The target was a core-binding domain-containing protein from Paenibacillus, and the sequence shown may be only one domain of it. Domains of this name are typically helical and are found in DNA recombinases. The binder was a nanobody, a single antibody domain that makes contact chiefly through three loops, CDR1 to CDR3. Numbering is sequential along each chain.

Target sequence: MMFEKFLNHLQQLGKADKTIQNYVASWNAFEKWMRVADPLVTDACYATQKDISDYKRYMLKSGCLNGSPAKPSTMQFRFVQLNAIFRFFC

Starting binder: QVQLQESGGGLVQAGGSLRLSCAASGSTSSFNQAGWYRQAPGKQREFVAISFGSGTFEAGSVKGRFTISRDNAKNTVYLQMNSLEPEDTAVYYCNVDTLRGNYWGQGTQVTVSA

Predicted complex (target, then binder):
Amino acid sequence: MMFEKFLNHLQQLGKADKTIQNYVASWNAFEKWMRVADPLVTDACYATQKDISDYKRYMLKSGCLNGSPAKPSTMQFRFVQLNAIFRFFC
Amino acid sequence: QVQLQESGGGLVQAGGSLRLSCAASGSTSSFNQAGWYRQAPGKQREFVAISFGSGTFEAGSVKGRFTISRDNAKNTVYLQMNSLEPEDTAVYYCNVDTLRGNYWGQGTQVTVSA
């Protein structure tokens, strides 16, 4: 629900579908990690600041995004997007 | 390995409706995200709709006309396509993302005649 509201917000602002898809990819990677890291959390929108920090640390250590190698700059871009998502939730 | 089978495509007159289905078989992993993309001749593949854990999102060009849904018990995702226009003519591809990987279907042709 909250992530859907964020995407609808971006669409109302006139963001290109490609830009919106980049946010979807960033959220998907975090959501998948949360399902493994804390299975008791039923929706990743309830993630804490500690969860978000742990995710970023895990991803930088792994060097991979969705199972494929990714440059550190690509990961930082994904983290900027994740921050923007959670800023909207607040 | 996950195998995806799209169905429900075909020829329809403008203003008509179609319902696409994408059934996953093989691995029993549930979908993290599932979505529909389309590619018209000579164009790049474009996003249509996505279903994620707590919601859905449709592209602006199809919002209000297309609705994505899924049945997790059947590992199936659907696209209800209403008020079809000739510009909706394309091959429609299912994409699913699971904890095991990301998978694409082979595509189903949708043709909307004037």

The site lay mostly on target helices. Phe3, Leu7, Ile20 and Val24 offered greasy surface; Asn8, Gln11, Gln21 and Asn28 offered polar groups; and Asp17, Glu31, Lys32 and Arg35 carried charge. Met1, Thr42 and Asp43 added a loop edge. The structures and binding effects described here were all computed; none was measured. Each variant was built on the best sequence so far, called the parent sequence.

## Ile50→Asn

The mutation was Ile50→Asn, in CDR2. With Ile50→Asn, the binder was predicted to hold the target more firmly. Ile50 had made only slight contact with the target's Val24, whereas Asn50 hydrogen-bonded to Gln21. A polar side chain probably suited this polar neighbour better than a greasy one. Nearby, the binder's Phe52 gained packing on Val24 and lost it on Glu4. Asn50 joined the parent sequence.

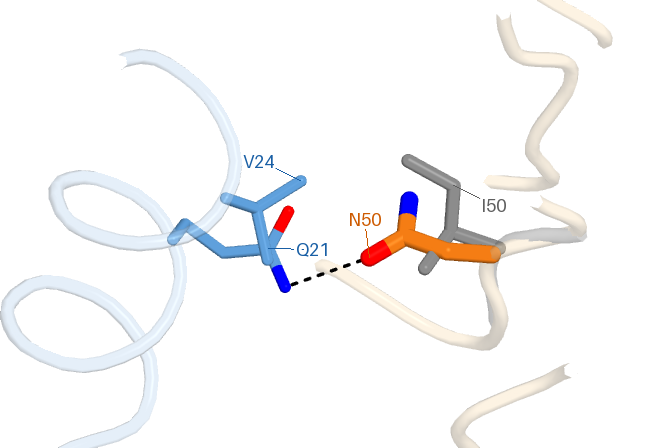
Ile50→Asn beside the target's Gln21 and Val24, with the old side chain in gray, the new one in orange and the target's residues in blue. Each close-up shows one of several predicted models, with close polar atoms joined by dashes; the text goes by what most predictions agree on, which may be fewer bonds.

## Phe52→Leu, Gly53→Ser and Arg100→Gly

This variant combined Phe52→Leu and Gly53→Ser in CDR2 with Arg100→Gly in CDR3. The predicted affinity conferred by the three together exceeded that of the parent sequence. Leu52 still packed on Phe3 and Leu7, exchanging Val24 for Glu4. Gly53 had scarcely met Glu31; Ser53 hydrogen-bonded to it, a plausible source of the gain. Residue 100 had no lasting target contact before or after. The individual shares remain unknown, and all three mutations were carried forward.

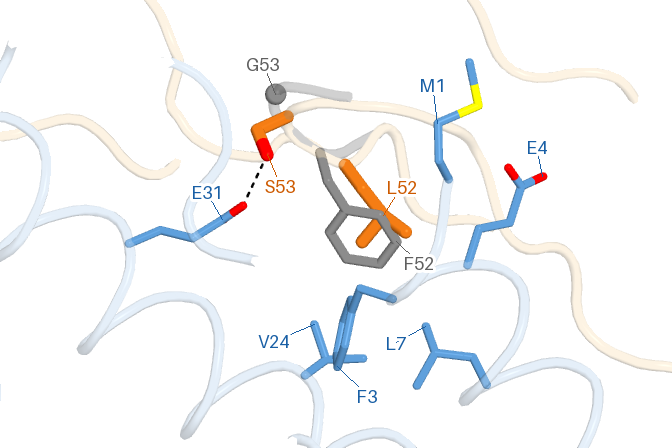
Phe52→Leu and Gly53→Ser near the target's Phe3, Glu4, Leu7, Val24 and Glu31.

## Leu52→Val, Phe57→Pro and Glu58→Thr

Three CDR2 mutations came together: Leu52→Val, Phe57→Pro and Glu58→Thr. On this prediction, the combination would make binding far weaker. In the parent sequence, Leu52 packed on Phe3, Glu4 and Leu7, Phe57 packed on Leu7, Asn8, Gln11 and Ile20, and the backbone of Glu58 hydrogen-bonded to Gln11. The variant's own placement was too uncertain to compare. Losing the aromatic ring at 57 may have hurt, but the mutations were not separated. The parent sequence stood.

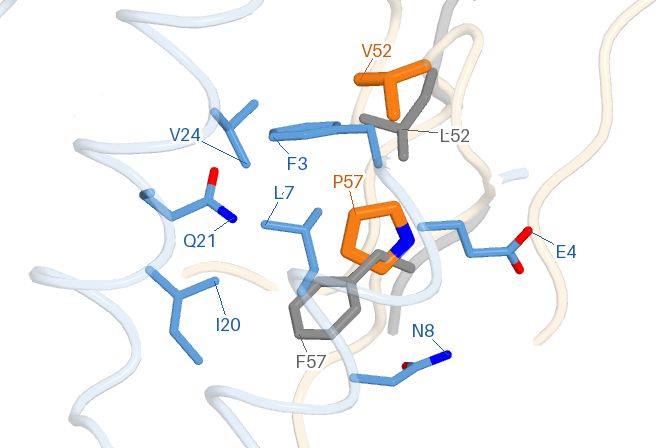
Leu52→Val and Phe57→Pro, laid onto the parent's pose, near the target's Phe3, Leu7 and Ile20.

## Ser54→Tyr and Phe57→Leu

Here Ser54→Tyr was paired with Phe57→Leu, both in CDR2. Against the target, the double mutant was predicted to perform far worse than the parent sequence. Ser54 had hydrogen-bonded to Met1 through both its backbone and its side chain. Tyr54 instead packed on Met1, Phe3, Glu4 and Trp27, while Leu57 kept only marginal contacts where Phe57 had packed firmly. Leucine, lacking a flat ring, probably filled that area less well. Tyr37 also lost its hydrogen bond to Gln21. The parent sequence was kept.

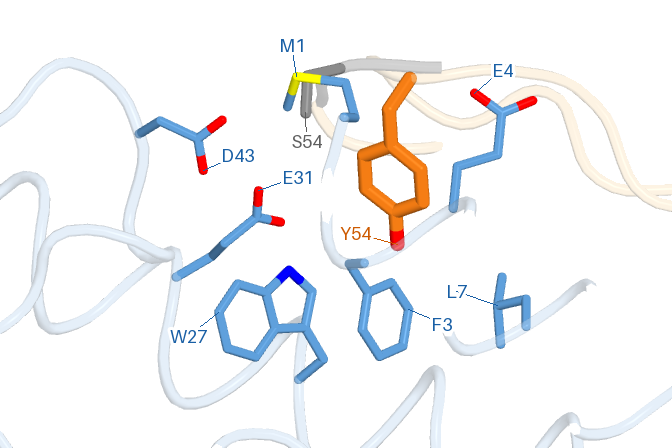
Ser54→Tyr near the target's Met1, Phe3, Glu4 and Trp27.

## Phe57→Tyr

Phe57→Tyr was made alone, adding one hydroxyl to the CDR2 ring. With Phe57→Tyr, the binder was predicted to hold the target less firmly. Tyr57 still packed on Leu7, Gln11 and Ile20, and it gained hydrogen bonds to Gln11 and Asp17, though packing on Asn8 was lost. The contacts alone would not have foretold this result; perhaps placing a polar group in a partly greasy setting cost more than the new bonds returned. Phe57 stayed.

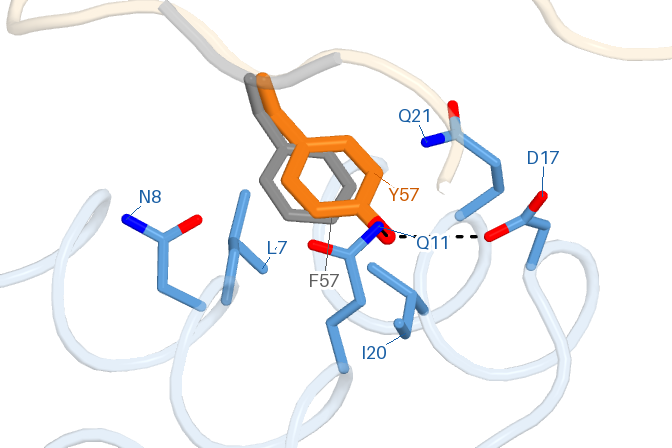
Phe57→Tyr near the target's Leu7, Gln11, Asp17 and Ile20.

## Leu52→Phe and Ser53→Gly

This CDR2 pair, Leu52→Phe and Ser53→Gly, restored the starting residues at both positions. The predicted affinity conferred by the pair trailed that of the parent sequence. Phe52 packed on Phe3, Leu7 and Val24, giving up Glu4, and Gly53 had no steady contact where Ser53 had hydrogen-bonded to Glu31. Glycine has no side chain with which to make that bond, a likely part of the loss. The two mutations could not be weighed separately, and neither was adopted.

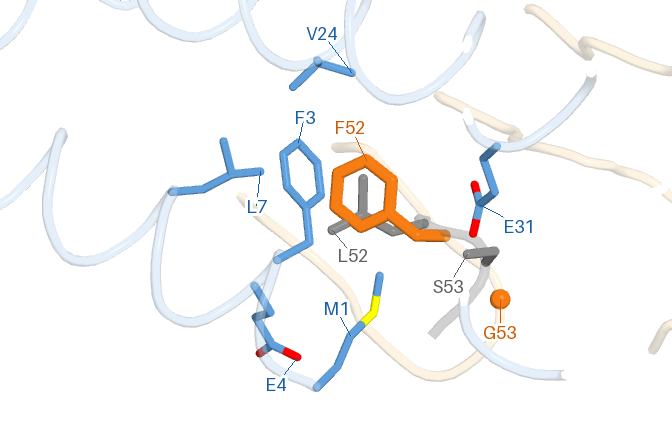
Leu52→Phe and Ser53→Gly near the target's Phe3, Leu7, Val24 and Glu31.

## Asn50→Tyr and Ser53→Glu

Asn50→Tyr and Ser53→Glu changed two CDR2 positions that faced polar target groups. On this prediction, the pair would make binding far weaker. Tyr50 packed on Val24 but lost Asn50's hydrogen bond to Gln21. Glu53 formed a salt bridge with Arg35, yet it also sat against Glu31, whose like charge may have offset that gain. Leu52 lost its packing on Glu4 and Leu7 as well. The parent sequence was unchanged.

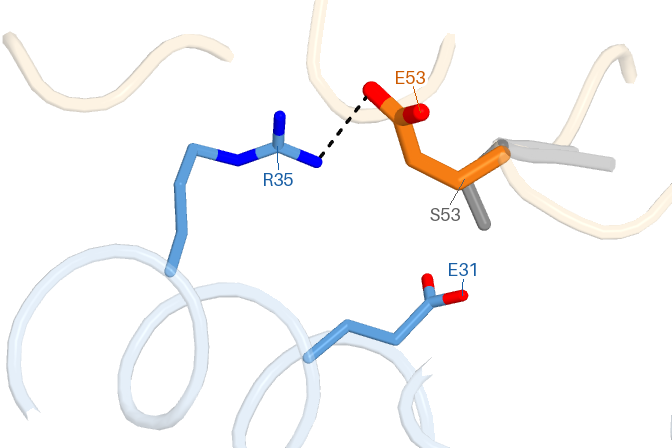
Ser53→Glu near the target's Glu31 and Arg35.

## Ser54→Gly and Phe57→Trp

In CDR2, Ser54→Gly removed a small polar side chain and Phe57→Trp enlarged an aromatic one. Against the target, this form was predicted to perform far worse than the parent sequence. Ser54 had bonded to Met1, and Phe57 had packed across Leu7, Asn8, Gln11 and Ile20. No trustworthy arrangement emerged for the replacements. Tryptophan may simply have been too large for the space phenylalanine occupied, though the glycine could also have contributed. Neither was retained.

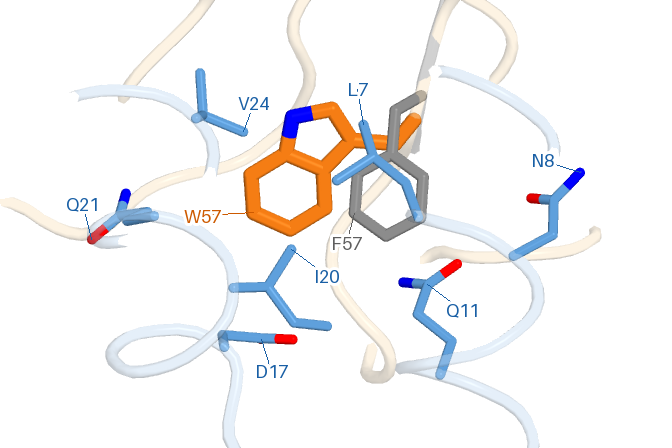
Phe57→Trp near the target's Leu7, Asn8, Gln11 and Ile20.

## Phe57→Ile, Asp97→Asn and Thr98→Ile

This variant joined Phe57→Ile in CDR2 to Asp97→Asn and Thr98→Ile in CDR3. With these mutations, the binder was predicted to hold the target far less firmly. Asp97 had hydrogen-bonded to Asn28 and formed a salt bridge with Lys32, to which the backbone of Thr98 also bonded. The new contacts could not be modelled reliably. Asparagine has no charge to pair with Lys32, one possible reason among several. The parent sequence remained.

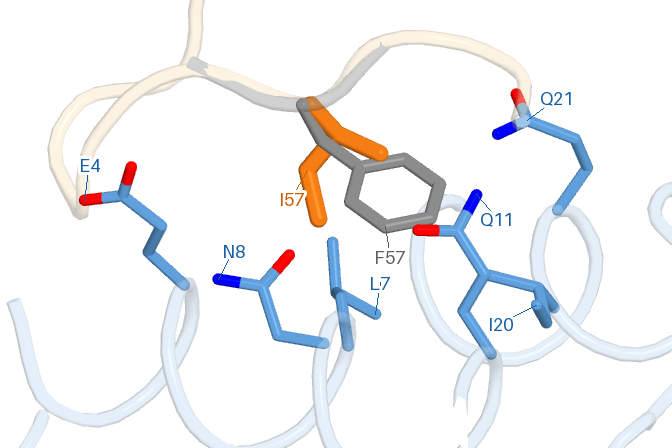
Phe57→Ile, laid onto the parent's pose, near the target's Leu7, Gln11 and Ile20.

## Ser53→Asn, Thr56→Gly and Glu58→Asp

Three more CDR2 mutations were combined: Ser53→Asn, Thr56→Gly and Glu58→Asp. The predicted affinity they conferred fell far below that of the parent sequence. Ser53 had hydrogen-bonded to Glu31, Thr56 had only grazed Glu4, and Glu58 had bonded to Gln11 through its backbone. With no dependable view of the altered loop, the contacts do not explain the size of the loss or identify its source. None of the three was kept.

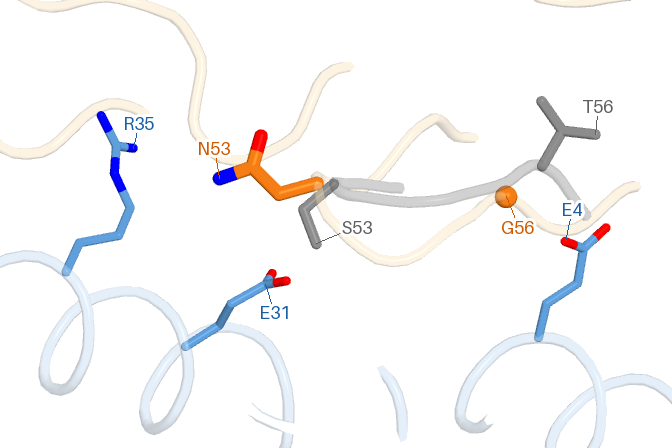
Ser53→Asn and Thr56→Gly near the target's Glu4, Glu31 and Arg35.

## Asn32→Gln, Phe57→Ala and Ala59→Gly

Asn32→Gln in CDR1 accompanied Phe57→Ala and Ala59→Gly in CDR2. On this prediction, the trio would make binding far weaker. Asn32 had hydrogen-bonded to Asn28, Glu31 and Arg35 and packed on Lys32; Ala59 had touched Gln11 and Asp17 only lightly. Alanine is much smaller than phenylalanine, so lost packing at 57 is a reasonable suspect, but the variant's pose was unreliable and the effects were not isolated. The parent sequence stood.

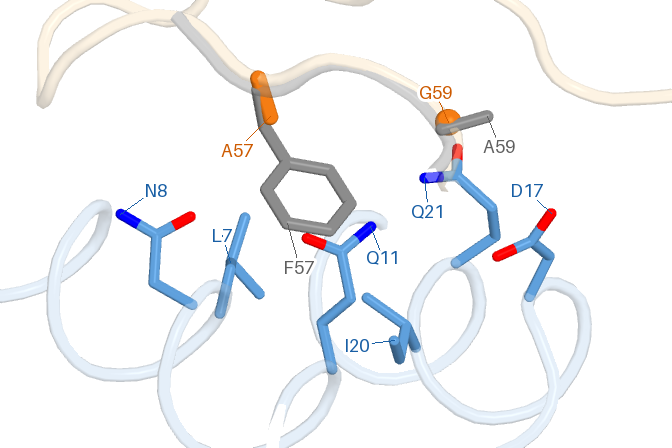
Phe57→Ala and Ala59→Gly, laid onto the parent's pose, near the target's Leu7, Gln11, Asp17 and Ile20.

## Asp97→Thr, Thr98→Asp and Leu99→Ile

Three neighbouring CDR3 residues changed: Asp97→Thr, Thr98→Asp and Leu99→Ile. Against the target, this form was predicted to perform far worse than the parent sequence. All three original residues had met Lys32: Asp97 by a salt bridge, Thr98 by a backbone hydrogen bond and Leu99 by packing. Moving the negative charge from 97 to 98 may have spoiled its pairing with Lys32, although no clear pose confirmed this. The mutations were dropped.

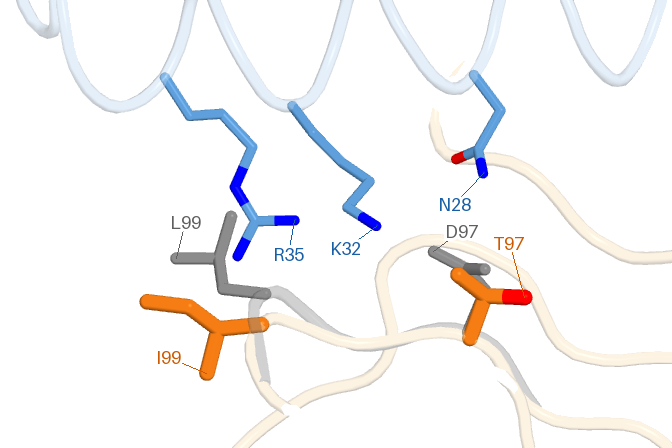
Asp97→Thr and Leu99→Ile, laid onto the parent's pose, near the target's Asn28 and Lys32.

## Gln33→Trp, Phe57→Tyr and Leu99→Glu

One mutation fell in each loop: Gln33→Trp, Phe57→Tyr and Leu99→Glu. With this set, the binder was predicted to hold the target far less firmly. Gln33 had packed on Asn28 and Leu99 on Lys32. Phe57→Tyr alone had brought a smaller loss, so the other two probably added to the harm, perhaps through tryptophan's bulk. The new contacts could not be placed with confidence, and the parent sequence was kept.

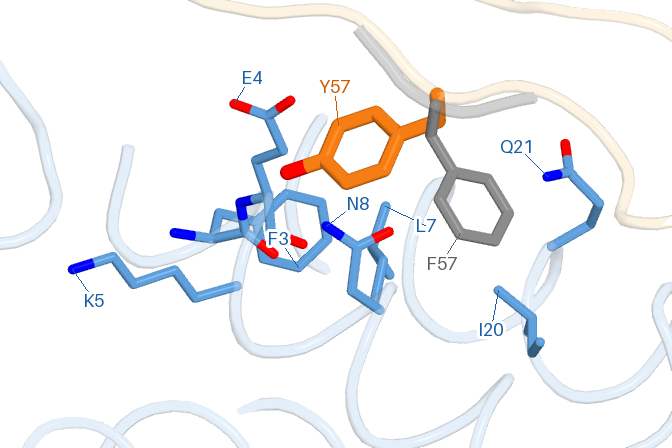
Phe57→Tyr, laid onto the parent's pose, near the target's Leu7, Asn8 and Ile20.

## Gln33→Thr and Ser54→Lys

Gln33→Thr in CDR1 was paired with Ser54→Lys in CDR2. The predicted affinity conferred by the pair exceeded that of the parent sequence. Thr33 kept the packing on Asn28 and added a hydrogen bond to it. Lys54 gave up Ser54's bonds to Met1 but packed on Met1 and Asp43, where its positive charge probably suited the acidic residue. The two contributions were not separated. Both mutations entered the parent sequence.

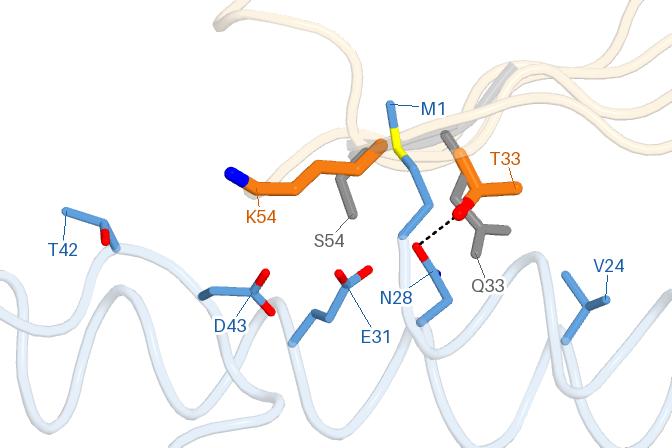
Gln33→Thr and Ser54→Lys near the target's Met1, Asn28 and Asp43.

## Ser53→Gly

Ser53→Gly was now tested alone in CDR2. On this prediction, it would make binding weaker. The hydrogen bond to Glu31 disappeared, as expected when the side chain that made it is removed. Thr33 and Tyr37 also lost hydrogen bonds, to Asn28 and Gln21, while Leu52 gained packing on Val24 and Trp27. That extra packing evidently did not compensate. Ser53 was retained.

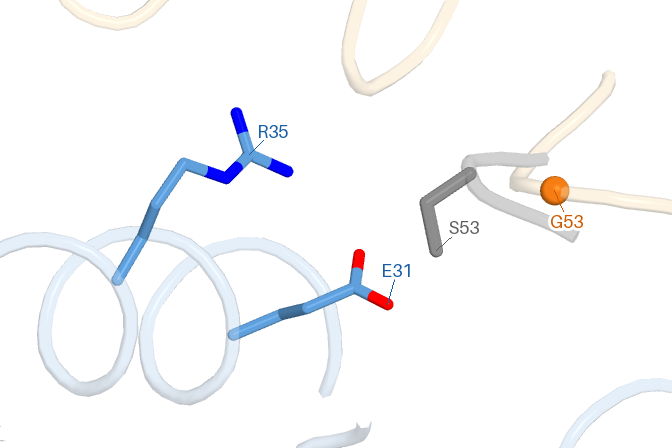
Ser53→Gly near the target's Glu31 and Arg35.

## Asp97→Asn

Asp97→Asn, in CDR3, exchanged a charged side chain for a neutral one of similar size. Against the target, the Asn97 form was predicted to perform far worse than the parent sequence. Asp97 had bonded to Asn28 and formed a salt bridge with Lys32; Asn97 only brushed Asn28. Loss of the negative charge opposite Lys32 is the likeliest reason. A new hydrogen bond from Lys54 to the backbone of Thr42 did not make up for it. Asp97 stayed.

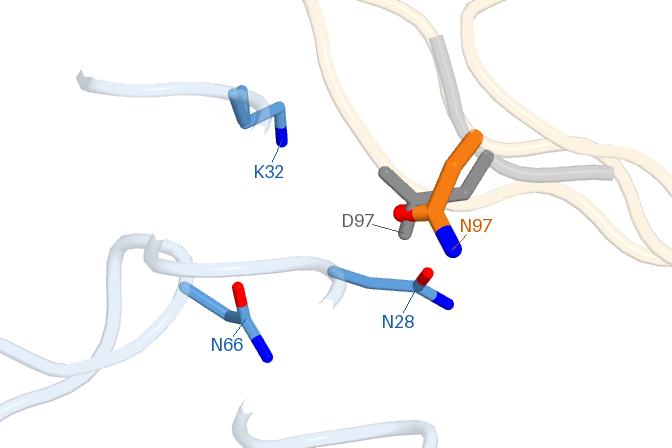
Asp97→Asn near the target's Asn28 and Lys32.

## The best sequence and its lessons

The best sequence was the variant that introduced Thr33 and Lys54, on top of Asn50, Leu52, Ser53 and Gly100. Its binding was predicted to be far stronger than that of the starting binder.

Final binder: QVQLQESGGGLVQAGGSLRLSCAASGSTSSFNTAGWYRQAPGKQREFVANSLSKGTFEAGSVKGRFTISRDNAKNTVYLQMNSLEPEDTAVYYCNVDTLGGNYWGQGTQVTVSA

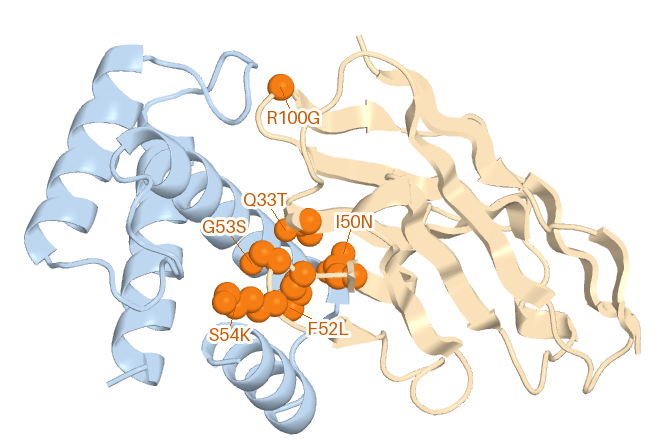
The whole final complex, with the target in pale blue, the binder in pale orange and the side chains that differ from the start as orange spheres.

The predictions favor a binder that matches this target's mixed surface patch by patch. Position 57 wants phenylalanine, against Leu7 and Ile20: every replacement accompanied a loss, though only tyrosine was tested alone. Position 97 wants a negative charge facing Lys32, since neutral asparagine alone was costly. Position 53 favors a small hydrogen-bonding side chain near Glu31; glycine alone weakened predicted binding, while asparagine and glutamate failed only in combinations.

At position 50, polar asparagine suited Gln21 better than isoleucine did. Leucine at 52, threonine at 33 and lysine at 54 also belong to the favored design, but each arrived with other mutations, so their separate worth is unsettled. The predictions advise against trading away the aromatic ring at 57 or the charge at 97, and against assuming that an added contact always strengthens binding.